Researcher: The surface our minibinder covers on the transcription regulator ArsR spans helices and strands, with a cluster of arginines beside a less charged patch.

The target sequence is MSNQERSAPERDDRTGDCRPGLLTAPLDEAHAADLARTFKALGDPVRLRLLSLIASRAGGEVCVCELTPAFTLSQPTISHHLRLLRQAGLIDRERRGTWVYYRAQPPALDRLAAFLTATPHPTTTV

The starting binder is MSIKEILQRLVDKYSEKYDEVFALMAQAKKQGDKEAAQALDRILDKYELIIFYFQKKLKKYAD

Co-folded model of the target and the binder:
């Protein structure tokens, strides 16, 4: 036991399960890379609006036929934006009958919300 | 065959192709092959645009 345990960042009990939030601990390289990909995907007004439309829809999913009229963009441009959101893990898609549906991914959204929370994470682990 | 019937057959054809590629992509994801899954996802983008185009044309004939 070093003397640092009385004045340094010693815990009463080492848990080893501390998950970094913005205000709780420095990010390691892997978590920073994952978060950066997600923020890069959200760093566009069209993609923020697409995610909002999908995530706010009752049932949490939306037919691609309903997304297009909300924008003055070509379908290939909207498809490009949707792909960037899918590659970041923020949405997925599934074909049902003749239409493709897009759905928000709650675990990915929850991780972003937890990271950005100004208060400490609730519970003993994150 | 009417234009409406031709468009519907094209929608059905590319929907079958979409489903086949989707299954391959799902398998690649399950196996942890991220590169294959991304390549198949890009193919799905192309089929989705084709299907959407024909569906949009079909609405023109729905009255």
């Amino acid at each position: 036991m070093s003397n640092q345990e009385r004045s340094a960042p010693e815990r009463d009990d080492r848990t080893g399960d501390c998950r970094p939030g913005l205000l709780t601990a420095p990010l390691d390289e892997a978590h920073a890379a994952d978060l950066a990909r997600t923020f890069k995907a959200l760093g566009d007004p069209v993609r923020l609006r697409l995610l909002s439309l999908i995530a706010s829809r009752a049932g949490g999913e939306v037919c691609v036929c309903e997304l297009t009229p909300a924008f003055t963009l070509s379908q290939p441009t909207i498809s490009h934006h949707l792909r960037l959101l899918r590659q970041a893990g923020l949405i997925d898609r599934e074909r049902r009958g003749t239409w493709v549906y897009y759905r928000a991914q709650p675990p990915a959204l929850d991780r972003l919300a937890a990271f950005l929370t100004a208060t400490p994470h609730p519970t003993t682990t994150v | 065959m009417s234009i409406k019937e031709i468009l519907q057959r094209l929608v059905d054809k590319y929907s079958e192709k979409y489903d086949e590629v989707f299954a391959l992509m799902a398998q690649a994801k399950k196996q942890g092959d991220k590169e294959a899954a991304q390549a198949l996802d890009r193919i799905l983008d192309k089929y989705e645009l084709i299907i959407f185009y024909f569906q949009k044309k079909l609405k023109k004939y729905a009255d």

Modeller: These structures and outcomes are model predictions, so experiments might show something different. Residues we name from position 64 upward are the target's, and lower ones are the binder's.

Researcher: Take leucine in place of Asp45 and valine in place of Gln55, both on the binder's second helix. Asp45 forms salt bridges with Arg83, Arg86 and Arg93, while Gln55 hydrogen-bonds to Thr98 and touches Trp99. Is this mutant predicted to bind worse than the start?

Modeller: Yes, far worse, with no reliable binding pose. Leucine cannot balance the arginines' charge, a likely cause, though the swaps aren't separated.

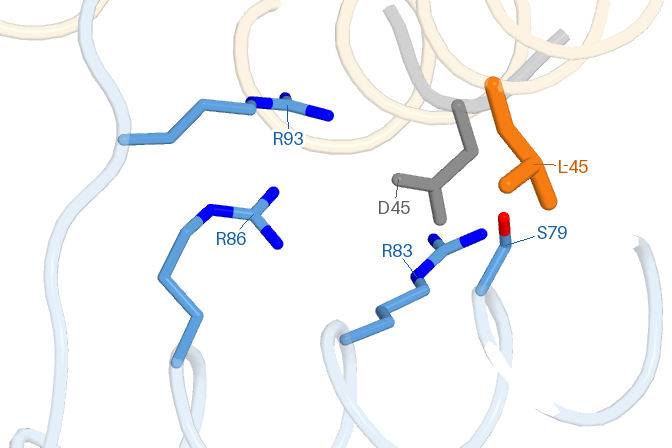
Leucine (orange) in place of Asp45 (gray), with target Arg83, Arg86 and Arg93 in blue. Here and below, any dashes link polar atoms that lie close in one sampled model; a bond that most other predictions lack is treated as absent in the text.

Researcher: Leu44 grazes Arg93, and Phe52 rests against Thr68, Gln75 and Trp99. Would predicted binding be better or worse with threonine in place of Leu44 and isoleucine in place of Phe52?

Modeller: Worse, apparently. Thr44 hydrogen-bonds to Arg93, but Asp41 loses its backbone hydrogen bond there. Ile52 touches Val64 and Gln75, leaving Thr68 and Trp99, so the missing ring may matter.

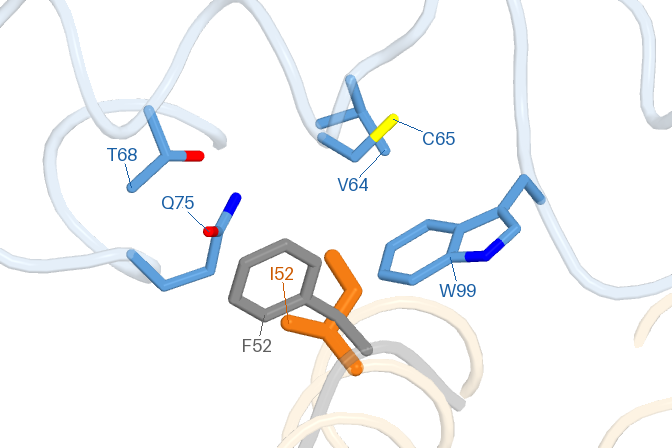
Isoleucine in place of Phe52, with target Val64, Thr68, Gln75 and Trp99.

Researcher: Tyr18, on the first helix, lies against Arg95 and Val100, and Lys59 touches Trp99. With aspartate in place of Tyr18, threonine in place of Asp45, leucine in place of Gln55 and isoleucine in place of Lys59, is modelled binding better, or not?

Modeller: It's much worse, and the binder has no convincing placement. Losing both the ring and Asp45's salt bridges could explain that.

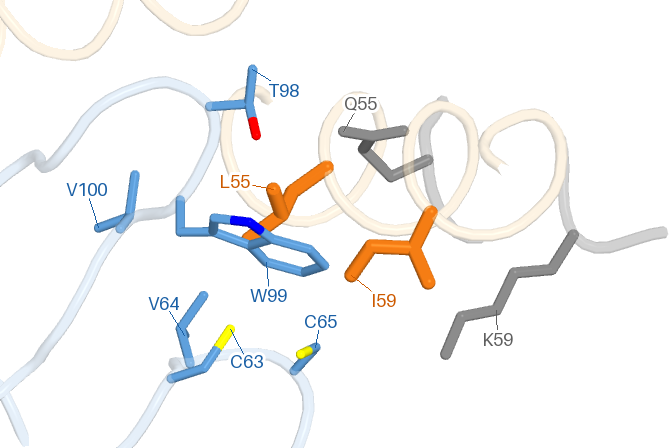
Leucine and isoleucine in place of Gln55 and Lys59, with target Thr98 and Trp99.

Researcher: Asp41 pairs with Arg86 and Arg93, and Arg42 sits against the like-charged Arg83. Glu48 pairs with Arg93, touches Val100 and hydrogen-bonds to Tyr102. Would leucine in place of Tyr18, glutamine in place of Asp41 and isoleucine in place of both Arg42 and Glu48 tighten or loosen the predicted grip?

Modeller: Loosen it greatly, leaving no dependable pose. Removing two acids probably outweighs any relief from repulsion.

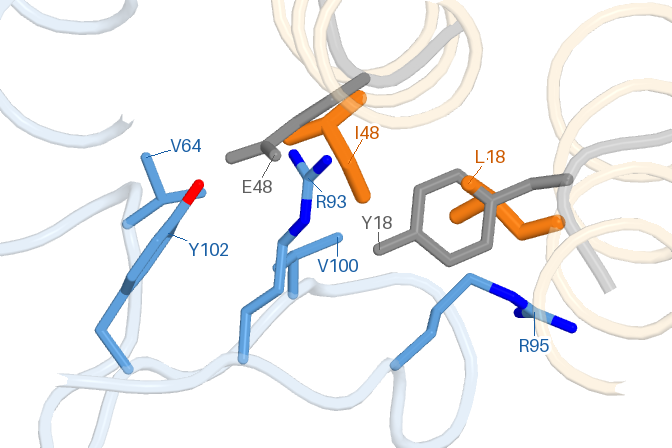
Isoleucine and leucine in place of Glu48 and Tyr18, overlaid on the earlier pose, with target Arg93, Arg95 and Tyr102.

Researcher: Consider arginine in place of Glu20, which has no steady target contact, and tyrosine in place of Phe52, beside Trp99. Is this expected to bind worse?

Modeller: No, it's predicted to bind better, and becomes the current lead. Tyr52 keeps Thr68, Gln75 and Trp99, while Arg20 finds no steady partner. A ring with a hydroxyl may suit that partly polar patch, but the contacts don't show which swap helps.

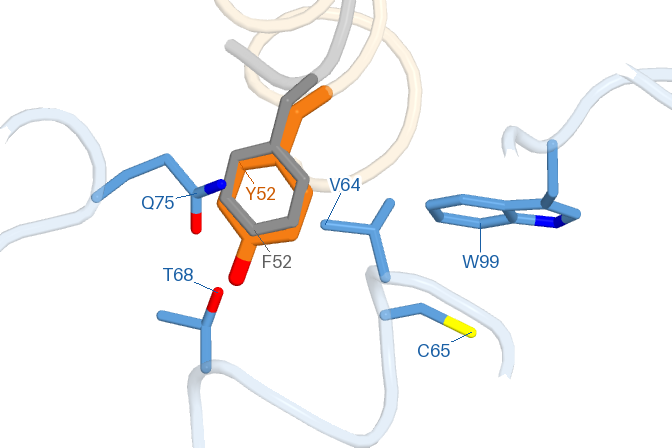
Tyrosine in place of Phe52, with target Thr68, Gln75 and Trp99.

Researcher: Phe22, on the first helix, only brushes Arg93. Would the current lead fare better or worse with tryptophan in place of Phe22?

Modeller: Far worse, the prediction says. Yet Trp22 meets Arg93 and Glu94, and Ser15 gains hydrogen bonding to Arg95. Gln55 loses its packing against Thr98, but the contacts don't readily explain so large a drop.

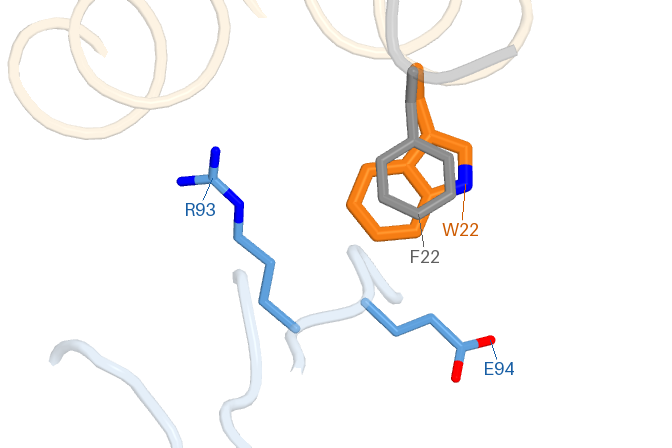
Tryptophan in place of Phe22, with target Arg93 and Glu94.

Researcher: With serine in place of Tyr18, against Arg95, and tryptophan in place of Leu44, near Arg93, is predicted binding better, or not?

Modeller: It's far worse, and no clear pose emerges. Serine may be too small to cover Arg95 and Val100, or tryptophan may crowd Arg93.

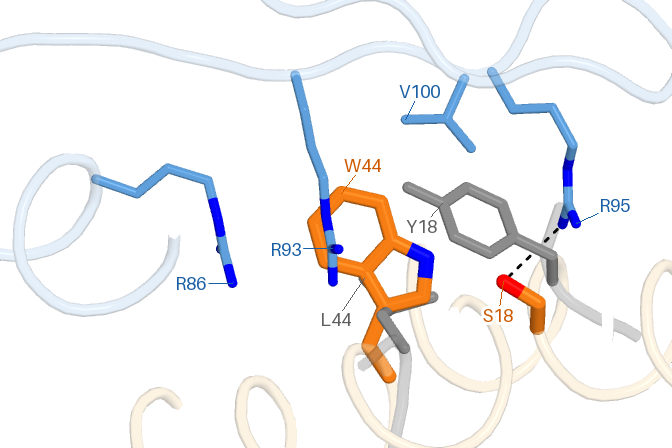
Serine and tryptophan in place of Tyr18 and Leu44, with target Arg93, Arg95 and Val100.

Researcher: Gln55 touches Thr98 and Trp99 and hydrogen-bonds to Thr98's backbone. Would isoleucine in place of Gln55 tighten or loosen the modelled grip?

Modeller: Neither, likely, so the current lead stays. Ile55 touches both residues without the hydrogen bond, and its nonpolar packing perhaps compensates.

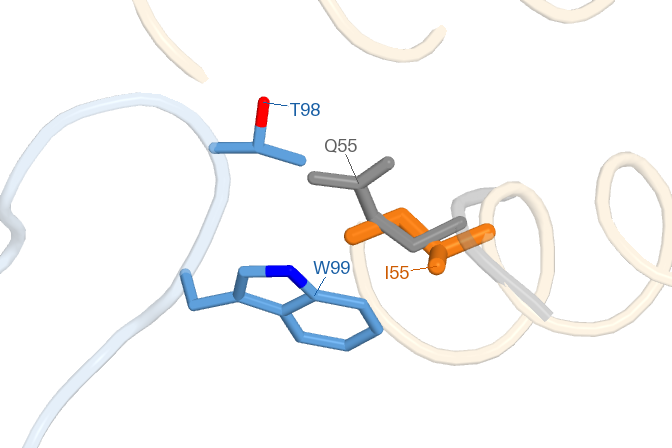
Isoleucine in place of Gln55, with target Thr98 and Trp99.

Researcher: Now take leucine in place of Tyr18, against Arg95 and Val100, and tyrosine in place of Phe22, near Arg93. Is this predicted to be a worse binder?

Modeller: Yes, by a wide margin, with its placement uncertain. A flat ring may lie along Arg95 better than leucine does, although position 22 could also be responsible.

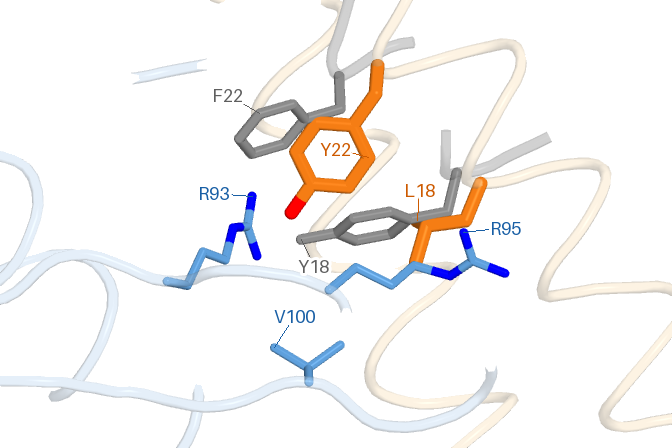
Leucine and tyrosine in place of Tyr18 and Phe22, with target Arg93, Arg95 and Val100.

Researcher: Would computed binding be better or worse with alanine in place of Leu44, which hardly reaches Arg93?

Modeller: Much worse, apparently. Ala44 still grazes Arg93, so the contacts offer no explanation. Leucine might support the binder's own fold.

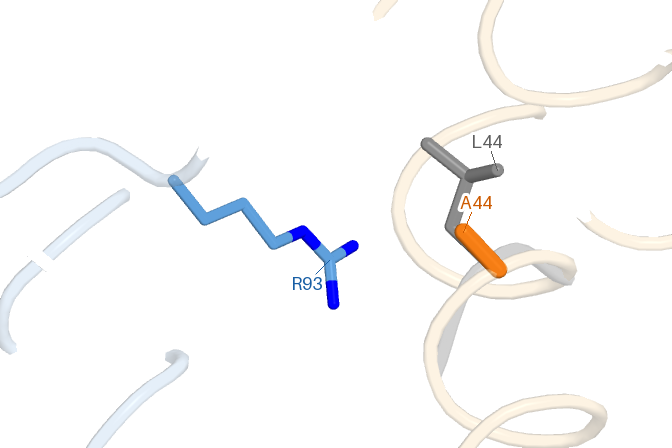
Alanine in place of Leu44, with target Arg93.

Researcher: What about just isoleucine in place of Glu48, the partner of Arg93 and Tyr102? Is predicted binding better, or not?

Modeller: No, it's far worse, without a trustworthy pose. This swap stands alone, which suggests that the carboxylate's salt bridge and hydrogen bond supply something nonpolar bulk cannot.

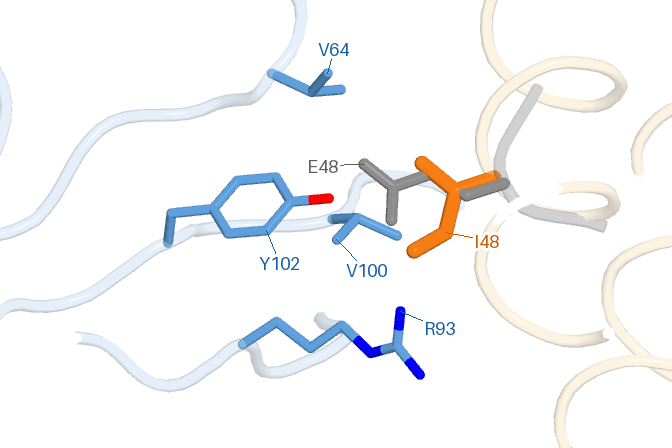
Isoleucine in place of Glu48, with target Arg93, Val100 and Tyr102.

Researcher: Leu49 nestles against Gln75, Pro76 and Ser79. Would serine in place of Leu49, with phenylalanine in place of Glu48, tighten or loosen the expected grip?

Modeller: Loosen it sharply, and the pose is unresolved. Losing the acid may be enough, and serine probably gives up packing too.

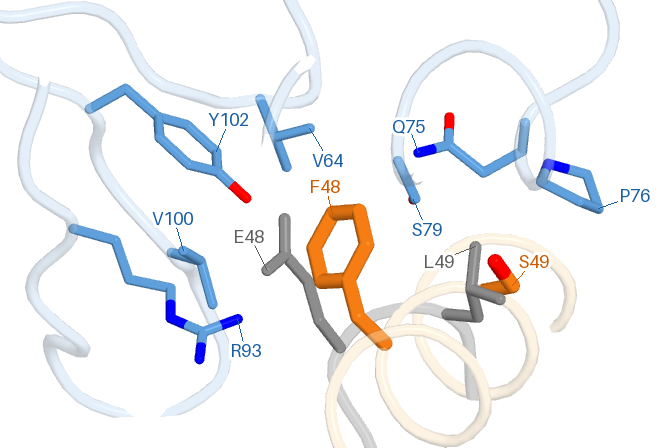
Phenylalanine and serine in place of Glu48 and Leu49, with target Gln75, Pro76, Arg93 and Tyr102.

Researcher: With asparagine in place of Gln55, beside Thr98 and Trp99, is predicted binding worse than the current lead's?

Modeller: No, it's better, and this swap is carried forward. Asn55 keeps the same packing and the hydrogen bond to Thr98's backbone. The contacts don't explain the gain, but a shorter amide may sacrifice less flexibility on binding.

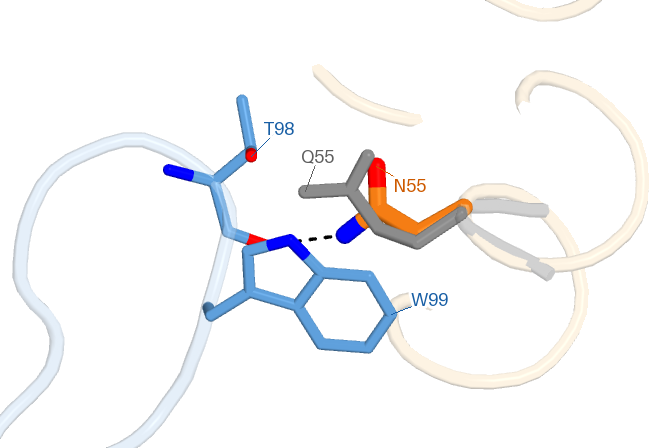
Asparagine in place of Gln55, with target Thr98 and Trp99.

Researcher: Facing the target's arginines, take leucine in place of Tyr18, glutamate in place of Arg42 and histidine in place of Asp45. Add glycine in place of Asn55, by Thr98. Is modelled binding better or worse?

Modeller: Far worse, with no credible docking. The lost ring and salt bridges may contribute, and glycine can weaken a helix, but no single swap can be blamed.

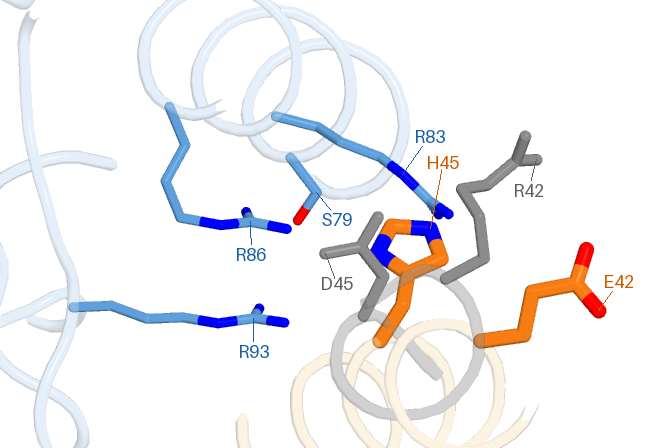
Histidine and glutamate in place of Asp45 and Arg42, with target Arg83, Arg86 and Arg93.

Researcher: Phe22 skims Arg93, and Gln38, on the second helix, has no steady partner. With tryptophan in place of Phe22 and aspartate in place of Gln38, is predicted binding better, or not?

Modeller: Not better, just about unchanged, so neither is kept. Trp22 leans on Arg93 and Asp38 brushes Arg83. Aspartate might offset tryptophan's earlier cost, though this background also contains Asn55.

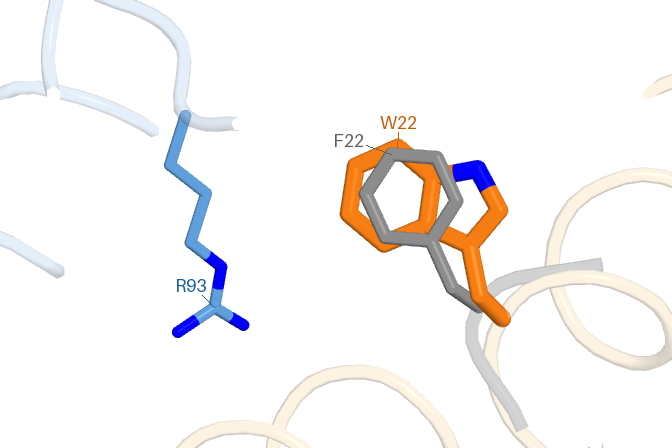
Tryptophan in place of Phe22, with target Arg93.

Researcher: Ser15 touches Arg95, Leu49 now rests against Gln75, and Ile51 grazes Arg95 and Thr98. Would valine in place of Ser15, aspartate in place of Gln38, isoleucine in place of Leu49 and leucine in place of Ile51 tighten or loosen the predicted grip?

Modeller: Tighten it, making this the current lead. Val15 covers Arg95 and Thr98, Ile49 meets Gln75, Pro76 and Ser79, and Leu51 skims Thr98. Asp38 forms a salt bridge with Arg83 and hydrogen-bonds to Gln87. Asp41 also gains a salt bridge with Arg83, and Asn55 another hydrogen bond to Thr98. Charge pairing and closer packing plausibly share the credit.

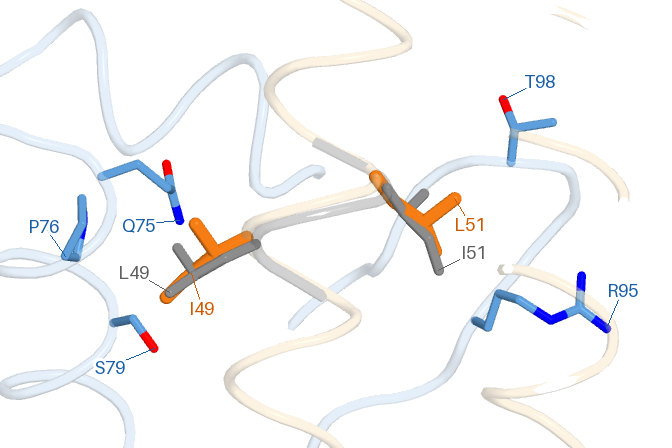
Isoleucine and leucine in place of Leu49 and Ile51, with target Gln75, Pro76, Ser79 and Thr98.

Researcher: Consider glutamate in place of both Val15 and Arg42, and tyrosine in place of both Asp45 and Glu48. All four old residues contact target arginines. Is this mutant predicted to bind worse?

Modeller: Yes, far worse, with no settled pose. The new acids probably cannot replace the lost salt bridges, and the tyrosines may crowd the interface.

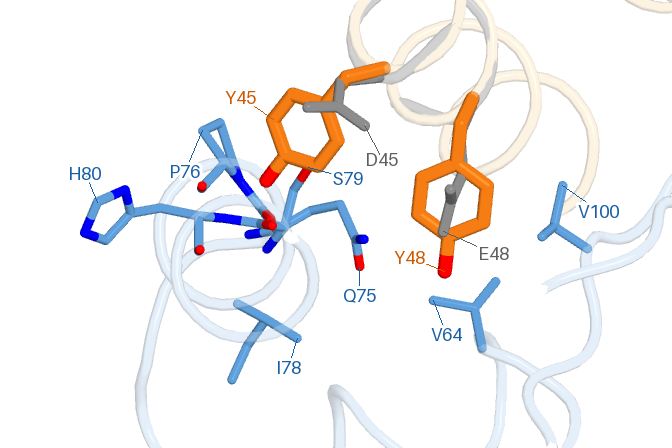
Tyrosines in place of Glu48 and Asp45, overlaid on the earlier pose, with target Val64, Ser79, His80 and Val100.

Researcher: Which design comes out best overall?

Modeller: The one carrying Val15, Arg20, Asp38, Ile49, Leu51, Tyr52 and Asn55. It is predicted to bind far better than the start, with a confidently modelled interface.

Its sequence is MSIKEILQRLVDKYVEKYDRVFALMAQAKKQGDKEAADALDRILDKYEIILYYFNKKLKKYAD

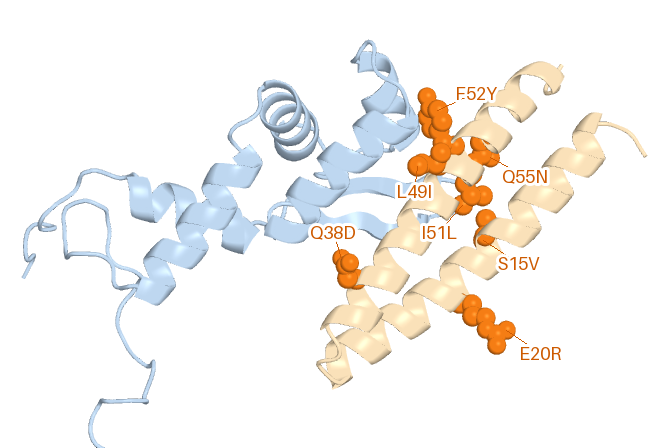
The final complex, with the target pale blue, the binder pale orange and side chains that differ from the start as orange spheres.

Researcher: What does this target want from a binder?

Modeller: The predictions favor acids at binder positions 38, 41, 45 and 48, facing target Arg83, Arg86 and Arg93, with Asp19 pairing with Arg95. Around them, they favor aromatic rings at 18 and 52, branched nonpolar side chains at 15 and 49, and a short amide at 55 for Thr98. Single swaps support Glu48 and Asn55, while the rest is inferred from contacts and combined swaps.

They argue against trading away the acids at 45 and 48, removing the ring at 18 or putting tryptophan alone at 22. They also disfavor shrinking Leu44, however little it touches the target.